Q: What is the starting design, and how does it sit on its target?
The target is a Sigma-70-like protein from Streptomyces, with this sequence: MGGIEVLEVLIPADLAAFCSRRCPLYARYSSLRTSNWAAGTEIAAAALGDLALLWQEALESPSPAALSWHLLSRRVARSVRGQAADRLHKSLSARQADVVLLRYRLGLTARDAADIMGIATADVLVASRAALRSLP
The starting binder is a nanobody of 114 residues: QVQLVESGGGLVQAEGSLRLSCLVSGDISDFFYLGWYRQAPGKQREFVARISNSGSTEYADSVRGRFTISKDNSKKTLYLQMGSLQPEDTAVYYCRLLQDGVYWGQGTQVTVSS

In silico complex, binder last:
Amino acid sequence: MGGIEVLEVLIPADLAAFCSRRCPLYARYSSLRTSNWAAGTEIAAAALGDLALLWQEALESPSPAALSWHLLSRRVARSVRGQAADRLHKSLSARQADVVLLRYRLGLTARDAADIMGIATADVLVASRAALRSLP
Amino acid sequence: QVQLVESGGGLVQAEGSLRLSCLVSGDISDFFYLGWYRQAPGKQREFVARISNSGSTEYADSVRGRFTISKDNSKKTLYLQMGSLQPEDTAVYYCRLLQDGVYWGQGTQVTVSS
Repeated sequence: MGGIEVLEVLIPADLAAFCSRRCPLYARYSSLRTSNWAAGTEIAAAALGDLALLWQEALESPSPAALSWHLLSRRVARSVRGQAADRLHKSLSARQADVVLLRYRLGLTARDAADIMGIATADVLVASRAALRSLP
Repeated sequence: QVQLVESGGGLVQAEGSLRLSCLVSGDISDFFYLGWYRQAPGKQREFVARISNSGSTEYADSVRGRFTISKDNSKKTLYLQMGSLQPEDTAVYYCRLLQDGVYWGQGTQVTVSS
């Protein structure tokens, strides 16, 4: 365990806190999307690694959360390419499917889902209502 | 590997127009931002305009109202329509992609004469 401390000192405290708050949820989301816990965990870690390399870009963007969610979503989508899409992503737009998954499969409030995705709470509510109209 | 190739630069008189193009090798359906930056002689590279994957646009104050950014996903091409050009718009214009990292083109020269 002593060999890890040097690497952790090189990570900015705000990035570390950001990642720490999100890693468990990213792993859960990715595991659901891939139907595979090990793959989901690896994808979550890889996406946060991407964010670490782009942290200055994130801080200069309107929303670090939006860039972070983009990096995760990109890796998950590429991981499931060529597989049958789940019911939500088959029937709904990506935003609508993600909002439904975060709110109703993972149990997040609209506010927490918005914070995770880096969008306004109102946009989450709009996406929720649109999804309910589209699902049988 | 992602590559960006700009074109459409050249010499134009003040108040003229040019349209820059940036061809992206690879899939641009999952980018975060595509944008244009410019560098005038002796100055640092500065932001000009960017467009998100969803189509939201942002412009530097110095070009707002005169330049229009757009994209064509089927052609994998980013555009910058530049109007009402002034000598101070003279610069090398660079295409930039933010996706899973930052990628730059080689740049295209725009020269605006009096």
A: Numbering simply runs along each chain, not by an antibody scheme. The structures and the verdicts on binding discussed here all come from a structure prediction model, not from laboratory measurement.

The nanobody sits on a helical face of the target, with a nearby loop at Ser61 to Ser63. In CDR1, binder Asp30 forms a salt bridge with target Arg74, packs against it, and makes a backbone hydrogen bond to His70. Binder Phe32 packs on Ala66, Leu67 and His70. In CDR3, Arg96 forms a salt bridge with target Glu57, Leu98 packs on Leu54 and Leu67, Gln99 rests on Arg74, Asp100 pairs with Arg74, and Val102 lies against Glu57.

Q: Take Q99R, in CDR3. The glutamine packs on target Arg74. Is the Q99R variant a poorer binder of the target than the starting design?
A: No, it is predicted to be a better binder, so Q99R is carried forward. Arg99 still packs on Arg74 and adds a backbone hydrogen bond to His70, while the one from Asp30 to His70 disappears. The new side chain also brings a positive charge close to Arg74, which should repel. The contacts therefore don't fully explain the gain.

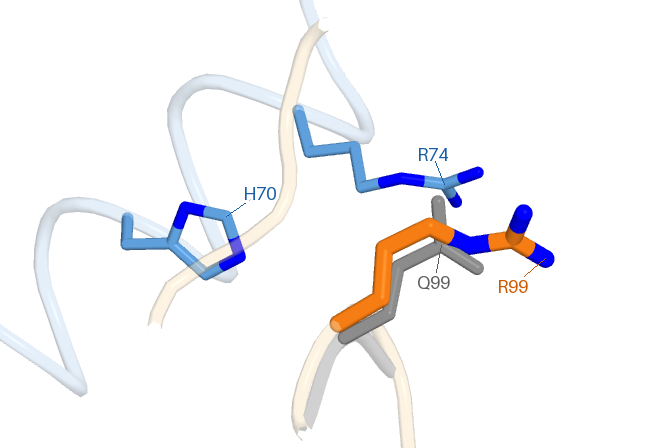
Q99R on the binder, with the old side chain in gray, the new one in orange and target residues His70 and Arg74 in blue. Only one of the repeated predictions is pictured each time, with dashes for its possible hydrogen bonds; the discussion ignores those that don't recur across predictions.

Q: Next is G101R, also in CDR3. Gly101 makes only slight contact with target Leu54. Suppose G101R were present. Would this binder become a poorer binder of the target?
A: No, the model expects it to bind about as well as before, and the best design so far stays unchanged, with Gly101. Arg101 makes no more of Leu54 than glycine did, and Asp100 loses its salt bridge with Arg74. A long charged side chain probably finds little to hold at this spot.

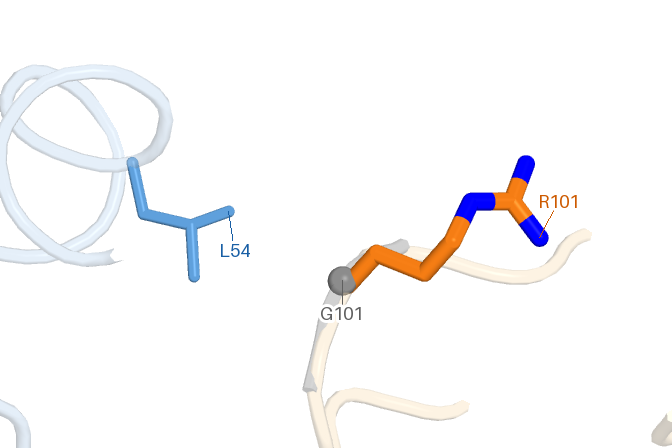
G101R on the binder, shown beside target residue Leu54.

Q: Now three substitutions together: D30E, F32M and D100W. Asp30 and Asp100 both pack on and pair with target Arg74, and Phe32 packs on Ala66, Leu67 and His70. Choose one label for D30E, F32M and D100W: beneficial, detrimental, or neutral.
A: Detrimental, by a large predicted margin, so none is kept. The model gives no trustworthy placement for the variant, and its new contacts can't be read. One likely factor is that D100W removes a negative charge facing Arg74, but the three changes can't be separated here.

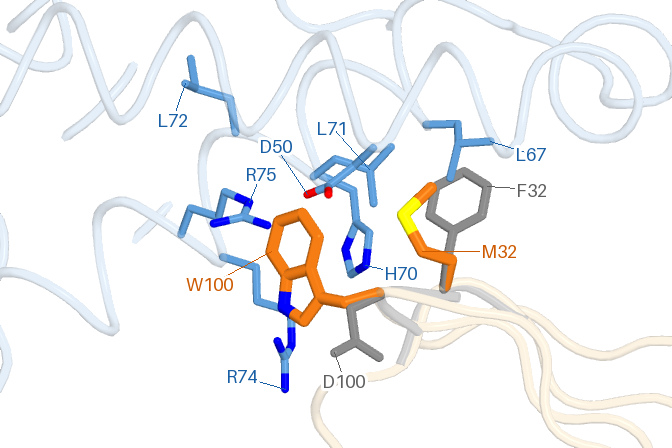
D100W and F32M laid onto the earlier design's pose, near target residues Leu67, His70 and Arg74.

Q: Return to position 99 with R99E. Arg99 packs on target Arg74, sits close to its like charge, and makes a backbone hydrogen bond to His70. Is the R99E variant a poorer binder of the target than the best design so far?
A: Yes, a far poorer binder by prediction, and Arg99 stays. On paper Glu99 looks well suited: it forms a salt bridge with Arg74, packs on Arg74 and His70, and hydrogen bonds to His70. But Asp30 loses both its salt bridge and its packing on Arg74. The two acids may be competing for the same arginine, so that one charge pair replaces another.

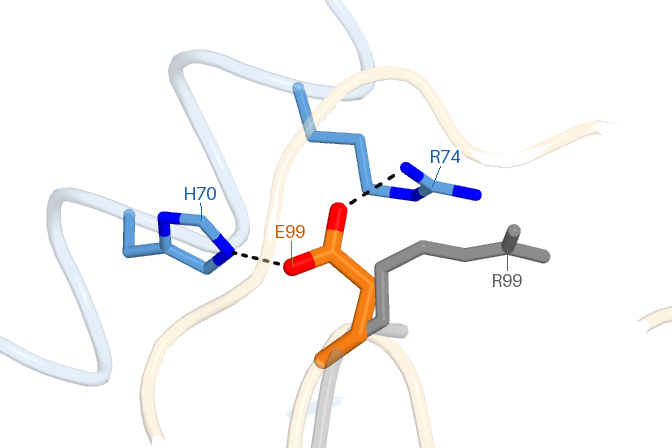
R99E on the binder, facing target residues His70 and Arg74.

Q: Consider R96K, D100M and G101I together. Arg96 forms a salt bridge with target Glu57, Asp100 packs on and pairs with Arg74, and Gly101 only grazes Leu54. Suppose all three were present. Would this binder become a poorer binder of the target?
A: Yes, a much poorer one by prediction, and all three are dropped. The model can't place this variant confidently. Methionine carries no charge to offer Arg74, which may contribute, but the trio gives no way to divide the blame.

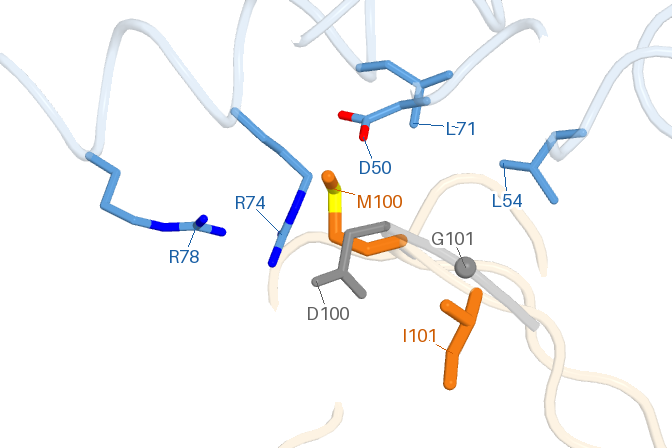
D100M and G101I on the binder, near target residues Leu54, Leu71 and Arg74.

Q: Y33L is a single substitution in CDR1. Tyr33 makes only a light contact with target Pro62. Choose one label for Y33L: beneficial, detrimental, or neutral.
A: Detrimental, and strongly so in the prediction, so Tyr33 remains. The modelled pose isn't reliable enough to show what Leu33 touches. Such a light contact doesn't explain so large a loss.

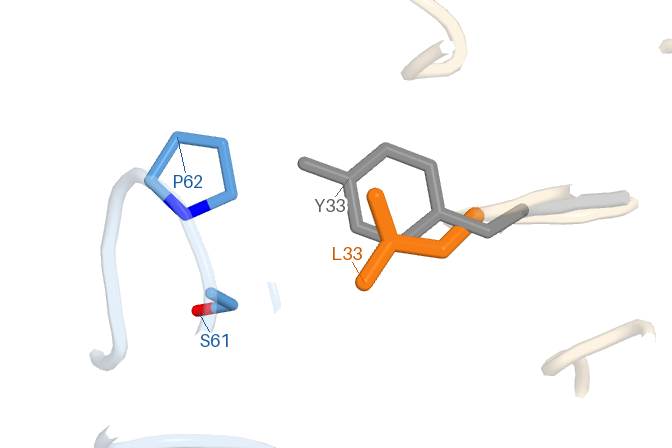
Y33L on the binder, near target residues Ser61 and Pro62.

Q: Now Y33L comes with I28V and G101R. Ile28 has no lasting contact with the target, Tyr33 lightly touches Pro62, and Gly101 grazes Leu54. Is the variant with I28V, Y33L and G101R a poorer binder of the target than the best design so far?
A: No, it is predicted to be a better binder, and all three join Q99R in the best design so far. Val28 still has no steady contact, Leu33 lightly touches Ser61 and Pro62, and Arg101 still only grazes Leu54. The main gain is at binder Arg50 in CDR2, which now packs on Pro62 and hydrogen bonds to the backbone of Glu60. The salt bridges from Arg96 to Glu57 and from Asp100 to Arg74 are lost. Leucine is smaller than tyrosine and may leave Arg50 more room. Even so, Y33L alone fares badly and G101R alone is neutral, so the benefit belongs to the combination, and I28V has no test of its own.

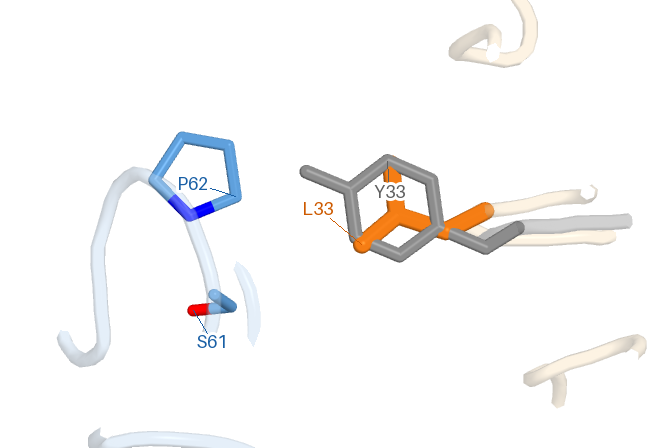
Y33L in the triple variant, near target residues Ser61 and Pro62.

Q: What about V28I, R99Q and R101G, which restore three earlier residues while keeping Leu33? Val28 has no steady contact, Arg99 packs on Arg74 and makes its backbone hydrogen bond to His70, and Arg101 grazes Leu54. Suppose all three were present. Would this binder become a poorer binder of the target?
A: Yes, a far poorer one by prediction, so the best design so far is unchanged. Gln99 packs on Arg74 but lacks the backbone hydrogen bond to His70. Ile28 and Gly101 contact the target no more than their predecessors. Asp100 recovers its salt bridge with Arg74, yet that doesn't rescue the design. Leu33 seems to depend on the residues around it, though which of the three matters most stays open.

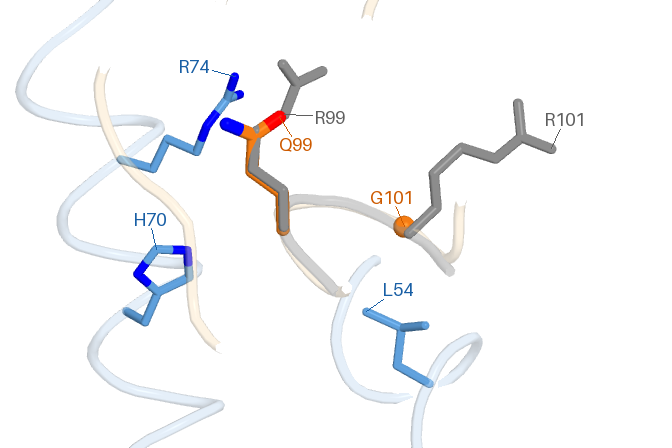
R99Q and R101G on the binder, near target residues Leu54, His70 and Arg74.

Q: Try L33W. Leu33 lightly touches target Ser61 and Pro62. Choose one label for L33W: beneficial, detrimental, or neutral.
A: Detrimental, by a plain predicted margin, and Leu33 stays. Trp33 reaches Glu57 as well as Ser61 and Pro62, but only lightly, and Arg96 regains its salt bridge with Glu57. In exchange, Arg50 no longer packs on Pro62 and Val102 no longer packs on Glu57. The bulky ring probably crowds out neighbours that were doing more.

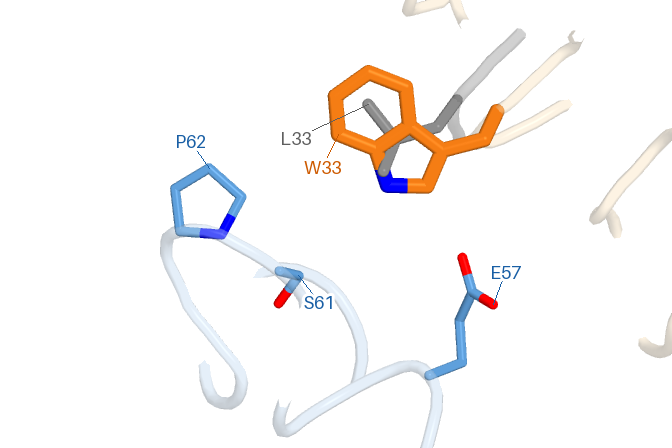
L33W on the binder, near target residues Glu57, Ser61 and Pro62.

Q: Next are F32Y, N53S and R99Q together. Phe32 packs on Ala66, Leu67 and His70, Asn53 in CDR2 has no steady contact, and Arg99 packs on Arg74 with a backbone hydrogen bond to His70. Is this variant a poorer binder of the target than the best design so far?
A: Yes, a far poorer binder by prediction, and none of the three is kept. The contacts look healthy: Tyr32 keeps the packing and adds a hydrogen bond to the backbone of Leu67, Gln99 keeps its own two contacts, and Asp100 regains its salt bridge with Arg74. Ser53 still touches nothing steadily. These contacts don't explain the drop, and the trio doesn't show which change causes it.

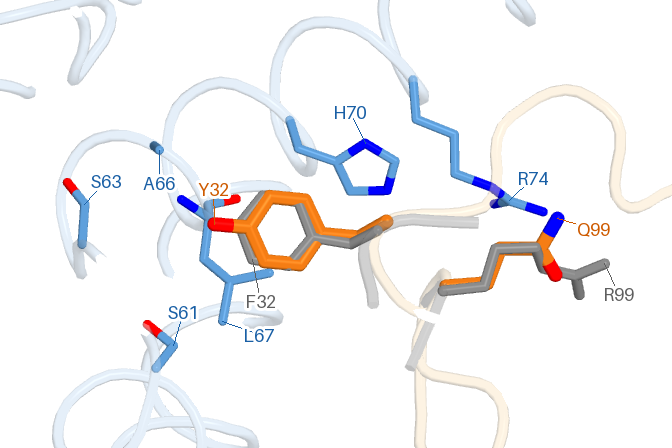
F32Y and R99Q on the binder, near target residues Ala66, Leu67, His70 and Arg74.

Q: Consider F31S, D100Y and V102F. Phe31 lightly touches target His70, Asp100 packs on Arg74, and Val102 packs on Glu57. Suppose all three were present. Would this binder become a poorer binder of the target?
A: Yes, a much poorer one by prediction, so the original residues stay. No dependable pose emerges, and the new contacts are unknown. Two larger aromatic rings in CDR3 may simply not fit, but that is a guess about a group of changes.

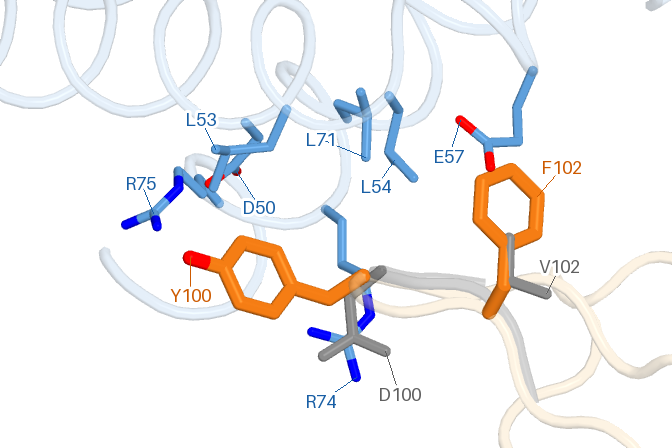
V102F and D100Y laid onto the earlier design's pose, near target residues Leu54, Glu57 and Arg74.

Q: Now F32M, R50F and E58L. Phe32 packs on Ala66, Leu67 and His70. Arg50 hydrogen bonds to the backbone of Glu60 and packs on Pro62, which Glu58 lightly touches. Choose one label for F32M, R50F and E58L: beneficial, detrimental, or neutral.
A: Detrimental, with a large predicted loss, and all three are rejected. The model is unsure where this variant sits. Phenylalanine can't supply the side-chain hydrogen bond that Arg50 makes, a plausible part of the cost, though the other two changes may share it.

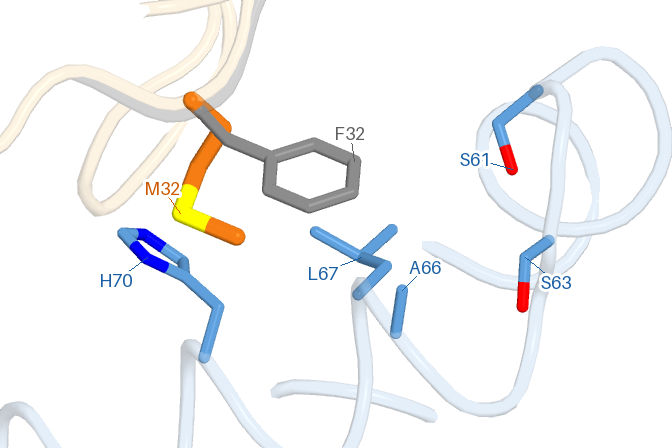
F32M laid onto the earlier design's pose, near target residues Ala66, Leu67 and His70.

Q: D30Q tests CDR1 alone. Asp30 holds target Arg74 through a salt bridge. Is the D30Q variant a poorer binder of the target than the best design so far?
A: Yes, a poorer binder by prediction, and Asp30 stays. Gln30 only brushes His70 and Arg74. It is polar but uncharged, so the salt bridge goes, which probably accounts for at least some of the loss.

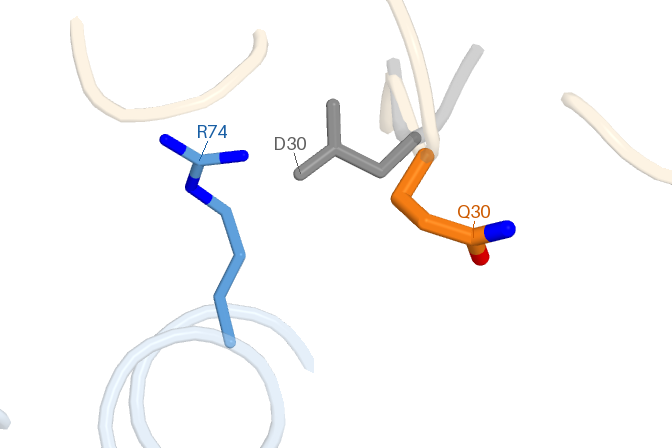
D30Q on the binder, facing target residue Arg74.

Q: F32Y now comes by itself. Phe32 packs on target Ala66, Leu67 and His70. Suppose F32Y were present. Would this binder become a poorer binder of the target?
A: Yes, a far poorer one by prediction, so Phe32 is kept. Tyr32 retains all that packing and gains a hydrogen bond to the backbone of Leu67. The likely cost is placing a polar hydroxyl in a largely greasy contact, which the extra bond doesn't appear to repay.

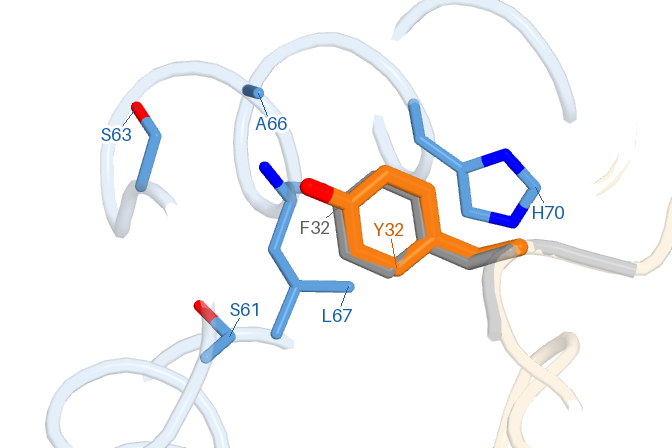
F32Y on the binder, near target residues Ala66, Leu67 and His70.

Q: What of F32L, D100I and R101K? Phe32 packs on Ala66, Leu67 and His70, Asp100 packs on Arg74, and Arg101 grazes Leu54. Choose one label for F32L, D100I and R101K: beneficial, detrimental, or neutral.
A: Detrimental, again by a wide predicted margin, and nothing changes in the best design so far. The variant has no well-defined pose. Leucine is greasy but lacks the flat aromatic ring of Phe32, which may matter, although D100I and R101K are present too.

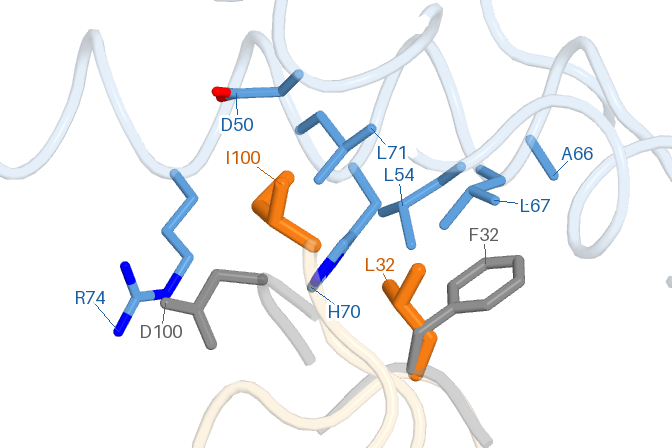
F32L and D100I laid onto the earlier design's pose, near target residues Ala66, Leu67, His70 and Arg74.

Q: D30E keeps the negative charge at position 30, where Asp30 pairs with target Arg74. Is the D30E variant a poorer binder of the target than the best design so far?
A: Yes, a far poorer binder by prediction, and Asp30 stays. Glu30 keeps the salt bridge with Arg74, and Arg96 regains its own with Glu57, but Arg50 stops packing on Pro62. Charge alone is evidently not enough in the model. The longer side chain may disturb the fit.

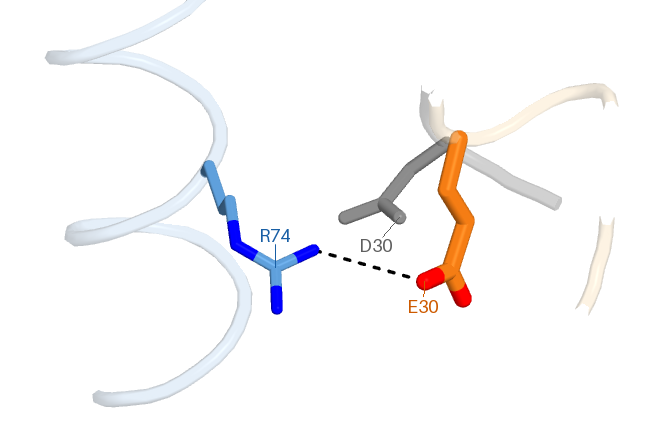
D30E on the binder, facing target residue Arg74.

Q: R99Y puts an aromatic residue at position 99, where Arg99 packs on Arg74 and makes a backbone hydrogen bond to His70. Suppose R99Y were present. Would this binder become a poorer binder of the target?
A: Yes, a far poorer one by prediction, and Arg99 is retained. Tyr99 keeps the backbone bond, packs on both His70 and Arg74, and hydrogen bonds to Arg74. Arg96 also regains its salt bridge with Glu57. The one visible loss is Arg50's packing on Pro62, which hardly seems enough to explain the size of the drop.

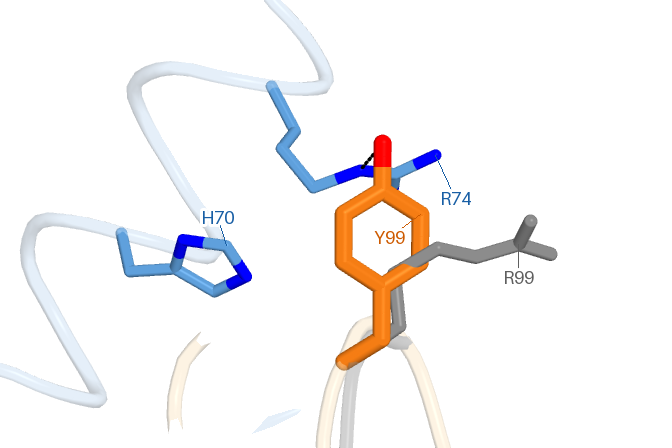
R99Y on the binder, near target residues His70 and Arg74.

Q: Finally, F32V, L98F and R99F together. Phe32 packs on Ala66, Leu67 and His70, Leu98 packs on Leu54 and Leu67, and Arg99 packs on Arg74 with its backbone bond to His70. Choose one label for F32V, L98F and R99F: beneficial, detrimental, or neutral.
A: Detrimental, by a large predicted margin, so all three are discarded. The pose is too uncertain to read. Swapping sizes within the greasy patch may spoil its packing, but the changes can't be told apart.

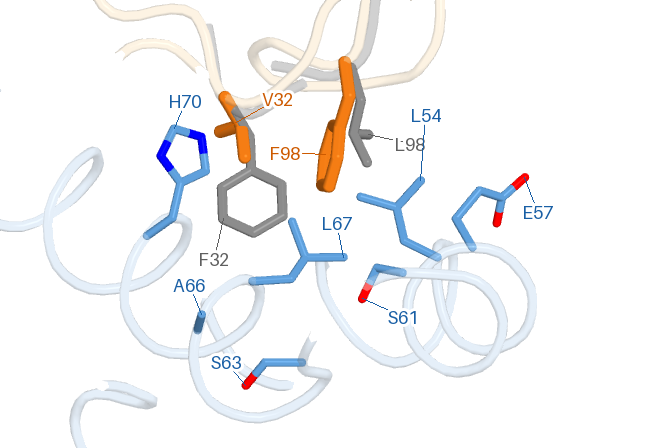
F32V and L98F laid onto the earlier design's pose, near target residues Leu54, Ala66, Leu67 and His70.

Q: Which design is the best overall?
A: It is the starting nanobody with Q99R, I28V, Y33L and G101R, predicted to bind far better than the start, through an interface the model places with confidence.
The final sequence: QVQLVESGGGLVQAEGSLRLSCLVSGDVSDFFLLGWYRQAPGKQREFVARISNSGSTEYADSVRGRFTISKDNSKKTLYLQMGSLQPEDTAVYYCRLLRDRVYWGQGTQVTVSS

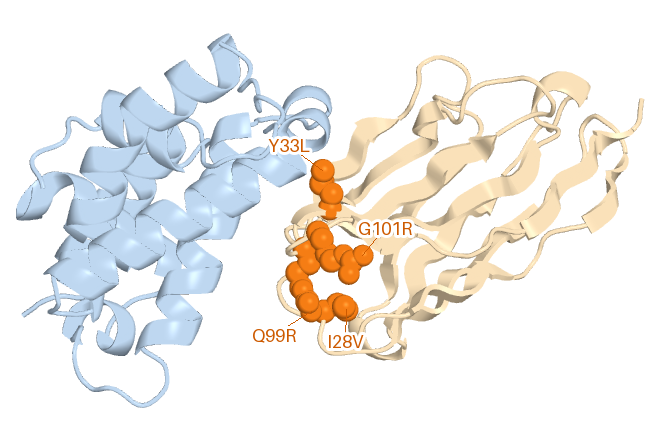
The whole final complex, with the target in pale blue, the binder in pale orange and the side chains that differ from the start as orange spheres.

Q: What, then, does this target want from a binder?
A: The predictions favor a greasy centre with charged and polar contacts around it. At position 32, they favor phenylalanine against Ala66, Leu67 and His70. Tyrosine fails there alone, while methionine, leucine and valine fail only in company, so the case against them is weaker. Leu98 covers Leu54 and Leu67, and Val102 packs on Glu57; their replacements are also tested only in groups.

Position 30 needs a short acid for Arg74, since both glutamine and the longer glutamate lose ground. Position 99 favors arginine over glutamate and tyrosine, and groups containing glutamine or phenylalanine there also do badly. The contacts don't say why, so a tidy new bond to Arg74 is no guarantee. Asp100 also lies on Arg74, and every group that replaces it fares much worse.

Near the loop, Arg50 suits Pro62 and the backbone of Glu60. Leucine at position 33 works alongside Val28, Arg99 and Arg101, but not in every setting, and tryptophan is too much. Position 101 looks tolerant when changed from glycine to arginine alone. Above all, the predictions favor avoiding extra bulk or polarity in the greasy patch, and judging a substitution by what its neighbours lose as well as by what it gains.